Biochemist: How does a small protein grip a mostly helical surface where leucines and serines lie between an arginine and an aspartate? It has to cover greasy side chains while giving polar groups something in exchange for their water. The target is a STAS domain-containing protein from Hymenobacteraceae, possibly just one domain of it.

Target sequence: MEGRYDKSVQATYLADHTPLVILQGSLDEAYAGTLLNVLHEATPWKSPFILVDFGKIIQVSPTGLRLLLPLISHLQAQKKNLVLFNLRKDIHEVVSSSGFDSLVVIKPTFQDALQYVQLPPKFA

Starting minibinder, 63 residues: PTFDEILAALDRAMDRVGELLKETRASGELSGREKREIIDELKKILFPLNDADIEVKRRKRAQ

Computed backbone of the complex, before any changes:
């Protein structure tokens, strides 16, 4: 295990080209540059969403959540948004108490998030 | 004001907007449409505050 990778970010794409970003570690300022670079490269081509897996995130602070604001602003200018899922209960409480659950979509599980982003605009 | 004083003020302002986002979402008196509209206006305040915070930090580091 590498200390630098305590905050590593992995990205992949679902069959419909929706980006899936997997986070781990602590969401803080040291994480900001790496996270923003990965999210910038994962900017969706056709999907209105980026899926973000919080299952391996062990700590988030309100200041750390602000690291997501430039991405959220960029996505919303393009009518797009983040869908977060697998938040541990204590992490979800930080997100809610900071008001961030008003800025992004939060779902309990990967299947819930996948269902949400695969609902077609007029076919669901 | 110093860079640190400006940053502290920006931090407090962003905290206050976060509290308003939370309170708006929790309101028992607002409709879902009203909540959505107010939250959209609060975002128009929050994002520029965060942009300013980033720029002030950049300028402080350049000193």
């Amino acid at each position: 295990m590498e200390g630098r990778y305590d905050k590593s970010v992995q990205a992949t794409y679902l069959a419909d080209h929706t980006p899936l970003v997997i986070l781990q570690g602590s969401l803080d300022e040291a994480y900001a540059g790496t996270l923003l670079n990965v999210l910038h490269e994962a900017t969706p081509w056709k999907s209105p969403f980026i899926l973000v897996d919080f299952g391996k995130i062990i700590q988030v602070s309100p200041t750390g959540l602000r690291l997501l604001l430039p991405l959220i602003s960029h996505l919303q200018a393009q009518k797009k948004n983040l869908v977060l899922f697998n938040l541990r209960k204590d992490i979800h409480e930080v997100v809610s108490s900071s008001g961030f659950d008003s800025l992004v979509v939060i779902k309990p599980t990967f299947q819930d998030a996948l269902q949400y982003v695969q609902l077609p605009p007029k076919f669901a | 004001p110093t860079f640190d004083e400006i940053l502290a003020a920006l931090d407090r302002a962003m905290d206050r907007v976060g509290e308003l986002l939370k309170e708006t979402r929790a309101s028992g008196e607002l409709s879902g449409r009203e909540k959505r509209e107010i939250i959209d206006e609060l975002k128009k305040i929050l994002f520029p505050l965060n942009d300013a915070d980033i720029e002030v930090k950049r300028r402080k580091r350049a000193q």

Structural biologist: Every structure and binding effect we discuss is computed, not measured. The binder presents two helices to the target, and each variant makes its swaps in the best design so far.

Biochemist: Binder Arg25, in helix 1, lies against target Asp101, forming a salt bridge and a hydrogen bond to its backbone. Does R25W hurt binding?

Structural biologist: Yes, predicted binding falls, and no reliable pose emerges. Tryptophan cannot replace the salt bridge, which may matter in this starting sequence.

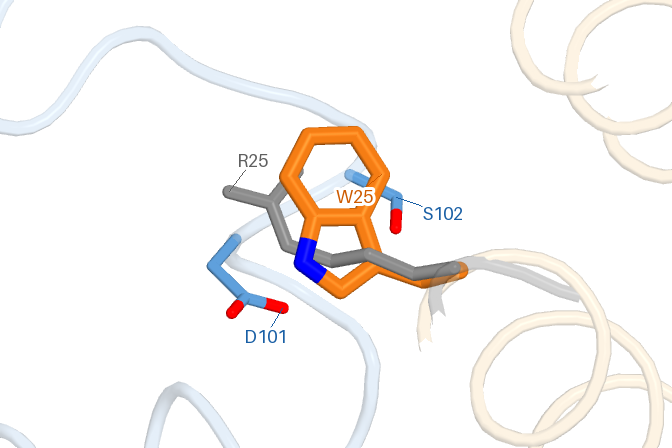
R25W overlaid on the earlier pose near target Asp101 and Ser102, with the old side chain gray, the new one orange and target residues blue. In every panel, a dashed line is a polar contact in that particular model; the text goes by what most predictions agree on, which may be fewer bonds.

Biochemist: In binder helix 2, Ile39 rests on target Ser102, Leu46 on target Leu69, and Ile54 grazes target Pro70. True or false: I39V+L46K+I54V makes a weaker binder.

Structural biologist: True, it is predicted to be weaker, with an uncertain placement. A charge beside the target's leucine is a plausible cause, but the three swaps aren't separated.

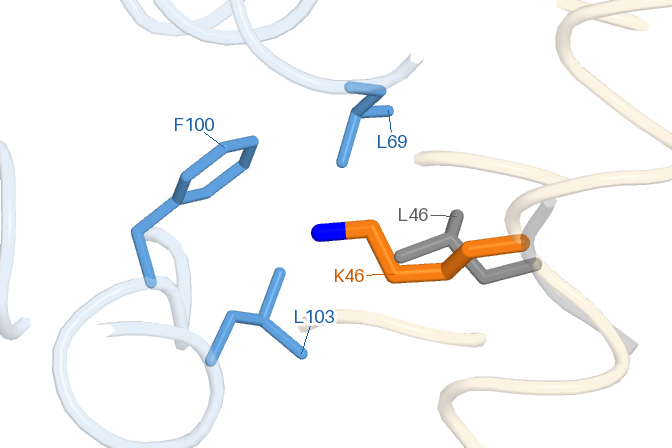
L46K overlaid on the earlier pose, with target Leu69, Phe100 and Leu103.

Biochemist: In which direction does I39L alone, at that contact with target Ser102, push binding?

Structural biologist: Downward, in the prediction, leaving no trustworthy pose. Leucine is the same size as isoleucine, so branching may matter here. We keep the starting design.

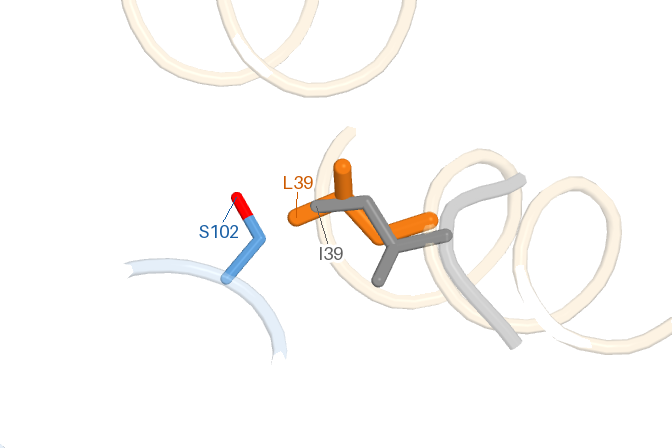
I39L beside target Ser102.

Biochemist: Binder Gly18, in helix 1, only brushes target Ser98 and Gly99. After G18Q, does the binder attach better?

Structural biologist: Yes, it is predicted to attach far better, and becomes the best design so far. Gln18 hydrogen-bonds to target Arg66 and the backbone of target Ser98. Its amide, both a donor and an acceptor, apparently reaches partners that glycine could not.

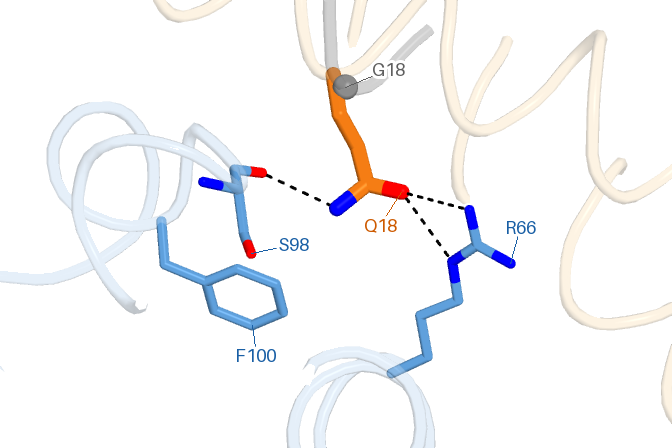
G18Q with target Arg66, Ser98 and Phe100.

Biochemist: In helix 1, binder Leu21 sits against target Ser102 and Leu103, its backbone hydrogen-bonding to that serine, while binder Lys22 leans on target Ser97. Which way does binding move with L21N+K22N?

Structural biologist: Sharply downward in the model, with no dependable pose. Short, polar asparagines probably cannot supply the packing of the old side chains, though either swap could be responsible.

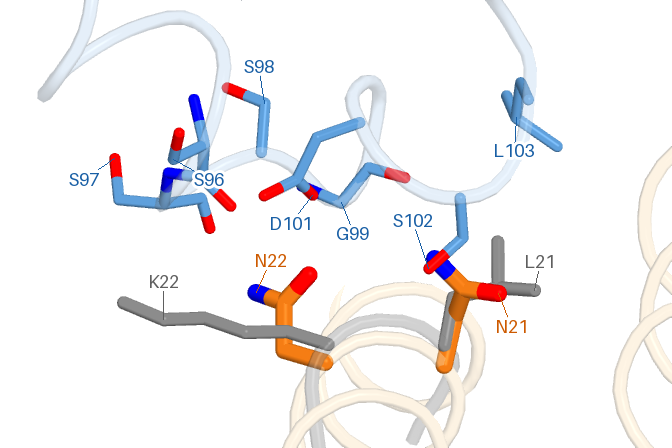
L21N+K22N overlaid on the earlier pose, with target Ser97, Ser102 and Leu103.

Biochemist: L21I+R25K changes that same leucine and the arginine paired with target Asp101. Is it true that this variant and the best design so far bind about equally?

Structural biologist: No, the variant is predicted to bind worse. Binder Ile21 only skims target Gly99 and Ser102. Binder Lys25 keeps the salt bridge but loses the packing and hydrogen bond. Both positions seem to fit more loosely.

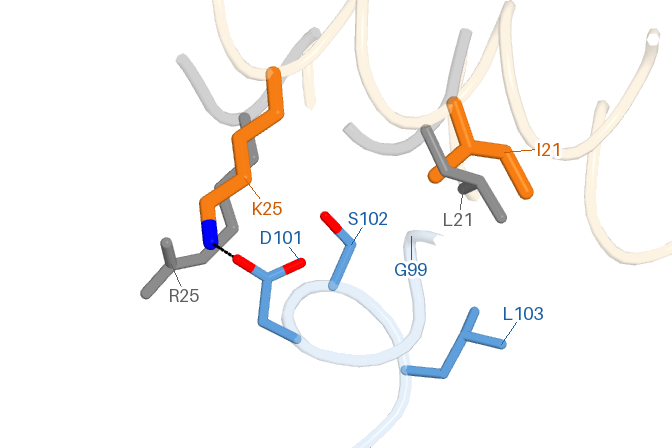
L21I+R25K with target Gly99, Asp101, Ser102 and Leu103.

Biochemist: Binder Lys22 touches target Ser97. In helix 2, Leu46 and Phe47 cover target Leu69, with Phe47 also meeting target Ser73. Does K22R+L46K+F47L hurt binding?

Structural biologist: Yes, predicted binding suffers badly, and the binder's position is unresolved. Adding charge and removing a ring may spoil the hydrophobic cover over that leucine, but no single swap can be blamed.

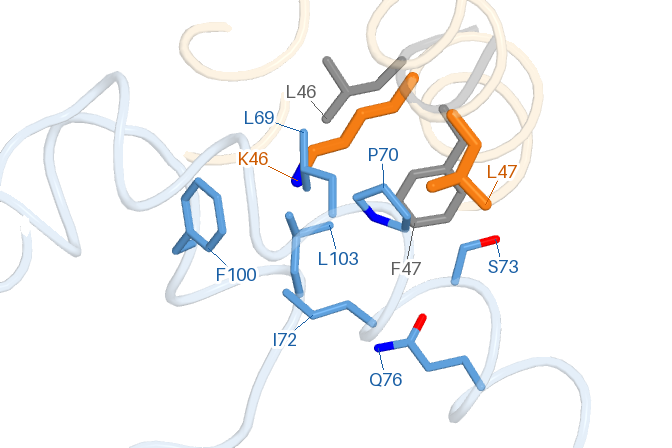
L46K+F47L overlaid on the earlier pose, with target Leu69, Ile72 and Ser73.

Biochemist: True or false: I39Q+F47M, changing the contacts with target Ser102 and with target Leu69 and Ser73, weakens binding.

Structural biologist: True, it is predicted to be far weaker. There is no reliable complex to inspect, but two flexible side chains may pack less snugly than a branched one and a flat ring. The G18Q design stays.

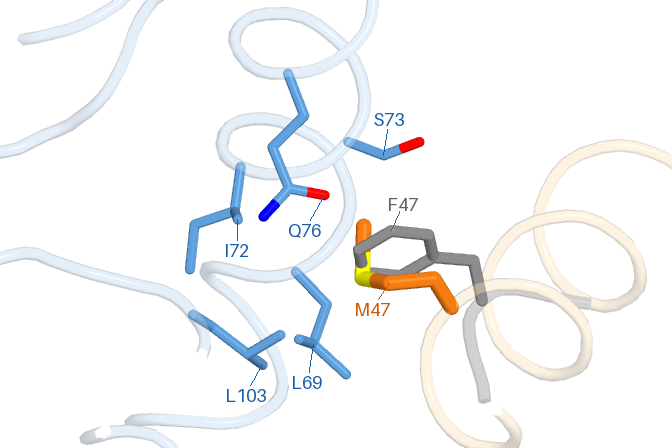
F47M with target Leu69, Ile72 and Ser73.

Biochemist: Binder Arg25 still pairs with target Asp101, while Arg36 in binder helix 2 has no steady target contact. Where does R25W+R36V push binding?

Structural biologist: Upward, by prediction, so both swaps carry forward. Binder Trp25 lies against target Asp101 and Ser102, although the salt bridge and hydrogen bond go, and binder Leu21 loses its contacts with that serine. The broad ring may compensate. Since R25W alone hurt the starting design, the difference presumably involves binder Gln18, Val36 or both.

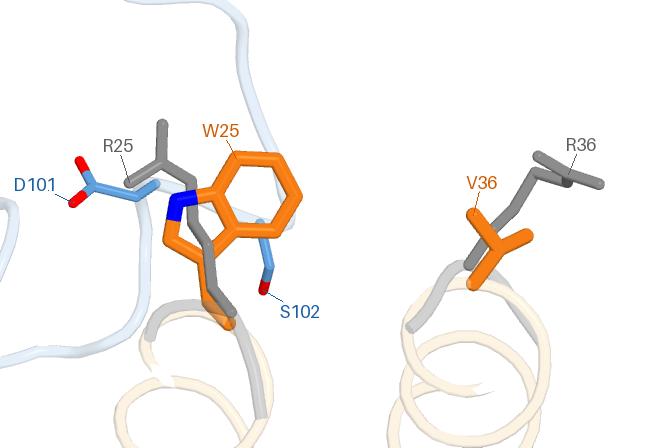
R25W+R36V, with target Asp101 and Ser102.

Biochemist: Neither binder Glu23, in helix 1, nor Arg33, in helix 2, consistently touches the target. Does E23Q+R33E attach better?

Structural biologist: No, it is predicted to attach far less well, without a settled pose. The interface contacts don't explain this loss.

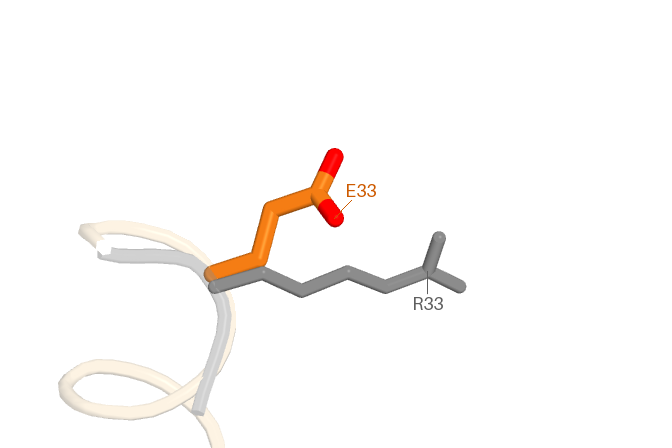
R33E overlaid on the earlier pose, with no target residue near enough to draw.

Biochemist: Binder Leu21 now rests on target Leu103, and binder Trp25 on target Asp101 and Ser102. What is the direction of any change with L21Y+W25Y?

Structural biologist: Steeply downward for computed binding, and the pose is uncertain. Tyrosine might crowd position 21 or cover less surface at 25, and this pair cannot distinguish those effects.

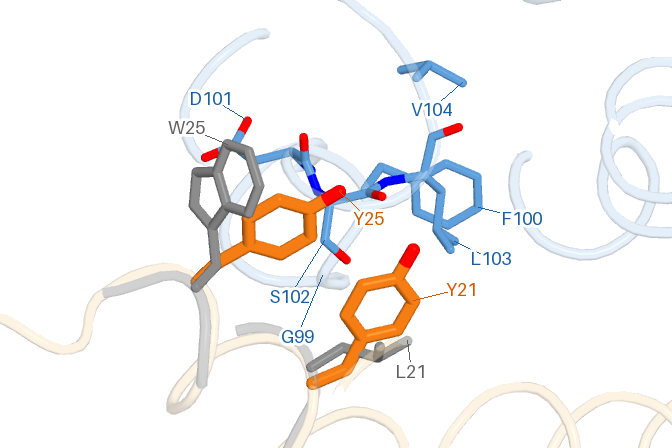
L21Y+W25Y overlaid on the earlier pose, with target Asp101, Ser102 and Leu103.

Biochemist: Binder Asp15, in helix 1, forms a salt bridge with target Arg66. Binder Arg33 and Arg59, in helix 2, make no lasting target contact. True or false: D15V+R33E+R59L binds about as well as the best design so far.

Structural biologist: False, it is predicted to bind better, and all three swaps are kept. Val15 merely grazes target Arg66, and the other two still lack steady contacts, so the interface offers no clear explanation. That salt bridge appears dispensable here, and R33E, part of an earlier loss, is tolerated in this combination.

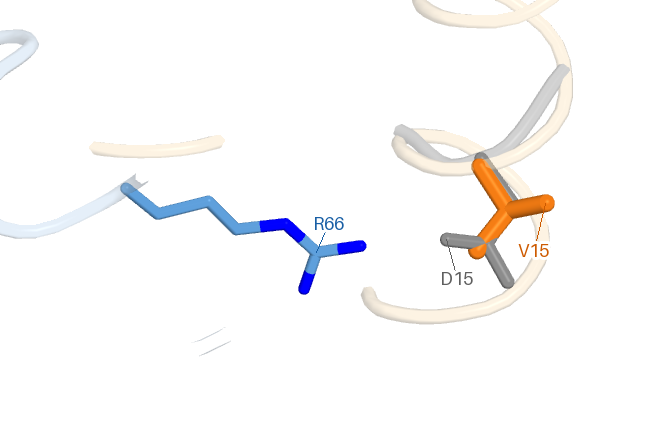
D15V beside target Arg66.

Biochemist: Binder Val15 brushes target Arg66, Gln18 bonds to target Arg66 and Ser98, and Trp25 covers target Asp101 and Ser102. Does restoring the original residues with V15D+Q18G+W25R hurt?

Structural biologist: Yes, predicted binding drops greatly. Both salt bridges return, binder Asp11 gains a backbone hydrogen bond to target Arg66, and binder Phe47 reaches target Ile72. Yet Gly18 hardly meets the target. Losing glutamine's hydrogen bonds probably contributes, given its earlier effect alone.

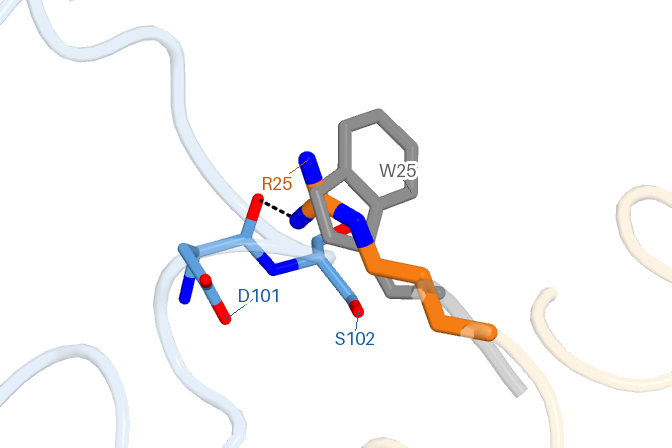
W25R with target Asp101 and Ser102.

Biochemist: True or false: L21F, at the contact with target Leu103, makes a weaker binder.

Structural biologist: True, much weaker in the prediction, with no convincing placement. Phenylalanine is hydrophobic too, so the position seems to need leucine's size and shape.

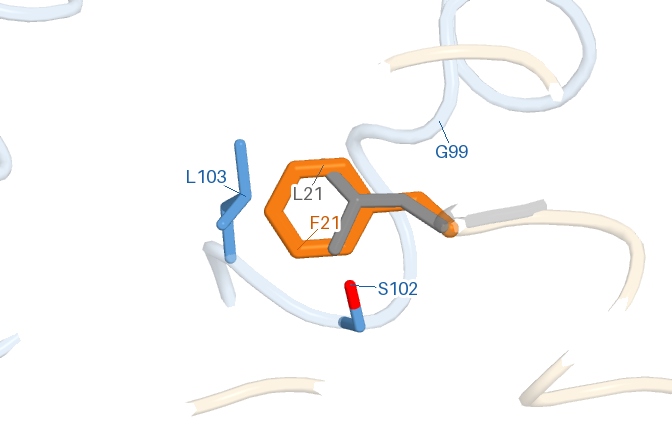
L21F overlaid on the earlier pose, with target Gly99, Ser102 and Leu103.

Biochemist: Binder Asp11, in helix 1, makes a salt bridge with target Arg66. Leu21 meets target Leu103, and Phe47 meets target Leu69 and Ser73. Which way does D11V+L21W+F47K push binding?

Structural biologist: Far downward, as modelled, leaving the arrangement unclear. It removes a charge pair, enlarges position 21 and puts lysine at a hydrophobic contact, any of which could contribute.

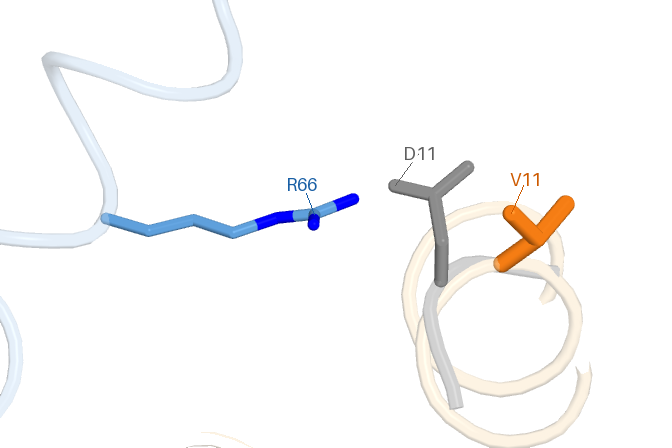
D11V overlaid on the earlier pose beside target Arg66.

Biochemist: Binder Leu46 lies against target Leu69. Does the binder attach better after L46I?

Structural biologist: No, it is expected to attach far less well, and no pose is reliable. Moving the branch closer to the backbone may disturb the packing, or the helix, which generally favors leucine.

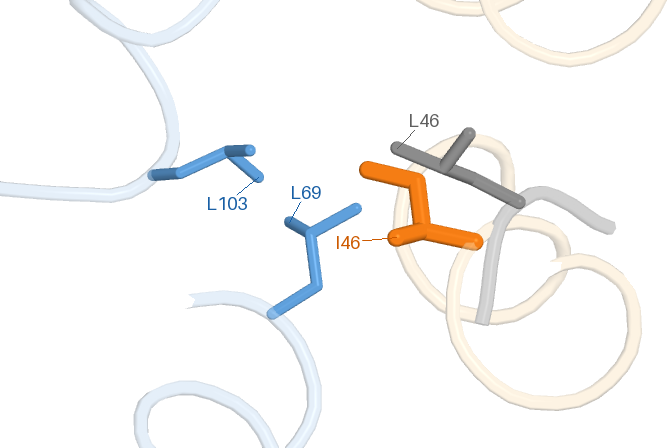
L46I overlaid on the earlier pose, with target Leu69 and Leu103.

Biochemist: Binder Met14, in helix 1, rests along target Arg66. How does binding change with M14E?

Structural biologist: Predicted binding deteriorates greatly, with no secure pose. Glutamate could in principle pair with arginine, but methionine's nonpolar packing is probably worth more here than an opposite charge.

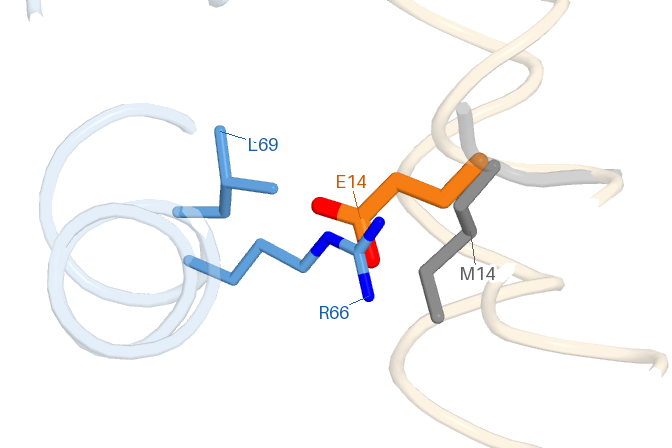
M14E overlaid on the earlier pose, with target Arg66 and Leu69.

Biochemist: Binder Phe3, in helix 1, has no steady target contact, while Gln18 engages target Arg66 and Ser98, and Trp25 target Asp101 and Ser102. True or false: F3D+Q18G+W25K and the best design so far bind about equally.

Structural biologist: False, the variant is predicted to bind worse. Binder Asp3 makes no steady contact, Gly18 just skims target Ser98 and Gly99, and Lys25 lies against target Asp101 in a salt bridge. Again, a gained charge pair seems not to offset what is lost, though the swaps aren't separated.

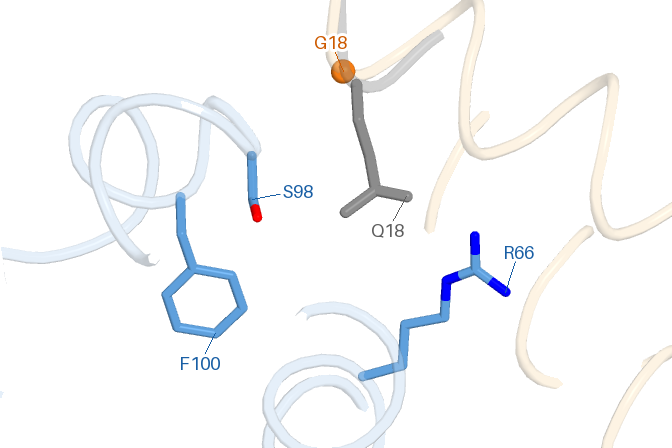
Q18G with target Arg66, Ser98 and Phe100.

Biochemist: Which design comes out best overall?

Structural biologist: The one carrying D15V+G18Q+R25W+R33E+R36V+R59L. It is predicted to bind far better than the start, and its interface is modelled with confidence.

Final sequence: PTFDEILAALDRAMVRVQELLKETWASGELSGEEKVEIIDELKKILFPLNDADIEVKRLKRAQ

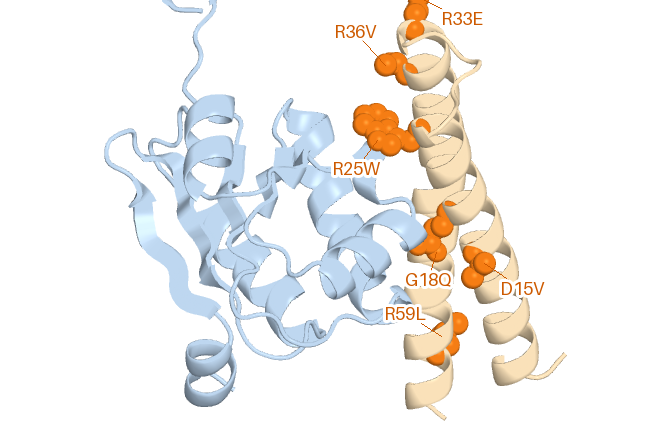
The final complex, with the target pale blue, the binder pale orange and side chains that differ from the start as orange spheres.

Biochemist: So what does this target want from a binder?

Structural biologist: On helix 1, the predictions favor glutamine at 18, bridging target Arg66 and the backbone of target Ser98. That is the only gain traced to a single swap. They also favor methionine at 14 against target Arg66 and leucine at 21 against target Leu103. Tryptophan at 25 suits target Asp101 and Ser102, but was favored only alongside binder Gln18 and Val36.

On helix 2, they favor isoleucine at 39 against target Ser102, and leucine at 46 and phenylalanine at 47 over target Leu69. The evidence for binder Phe47 comes only from combined swaps, as it does for Asp11, paired with target Arg66, and Lys22, against target Ser97. Binder Lys43 hydrogen-bonds to target Gln76 and binder Asn50 to the backbone of target Arg66, though neither is varied.

The predictions argue against glycine at 18, a charge in place of the nonpolar side chains at 14 and probably 46 and 47, and aromatic rings at 21. They also discourage treating leucine and isoleucine as interchangeable, or adding salt bridges at the expense of close packing and well-placed hydrogen bonds.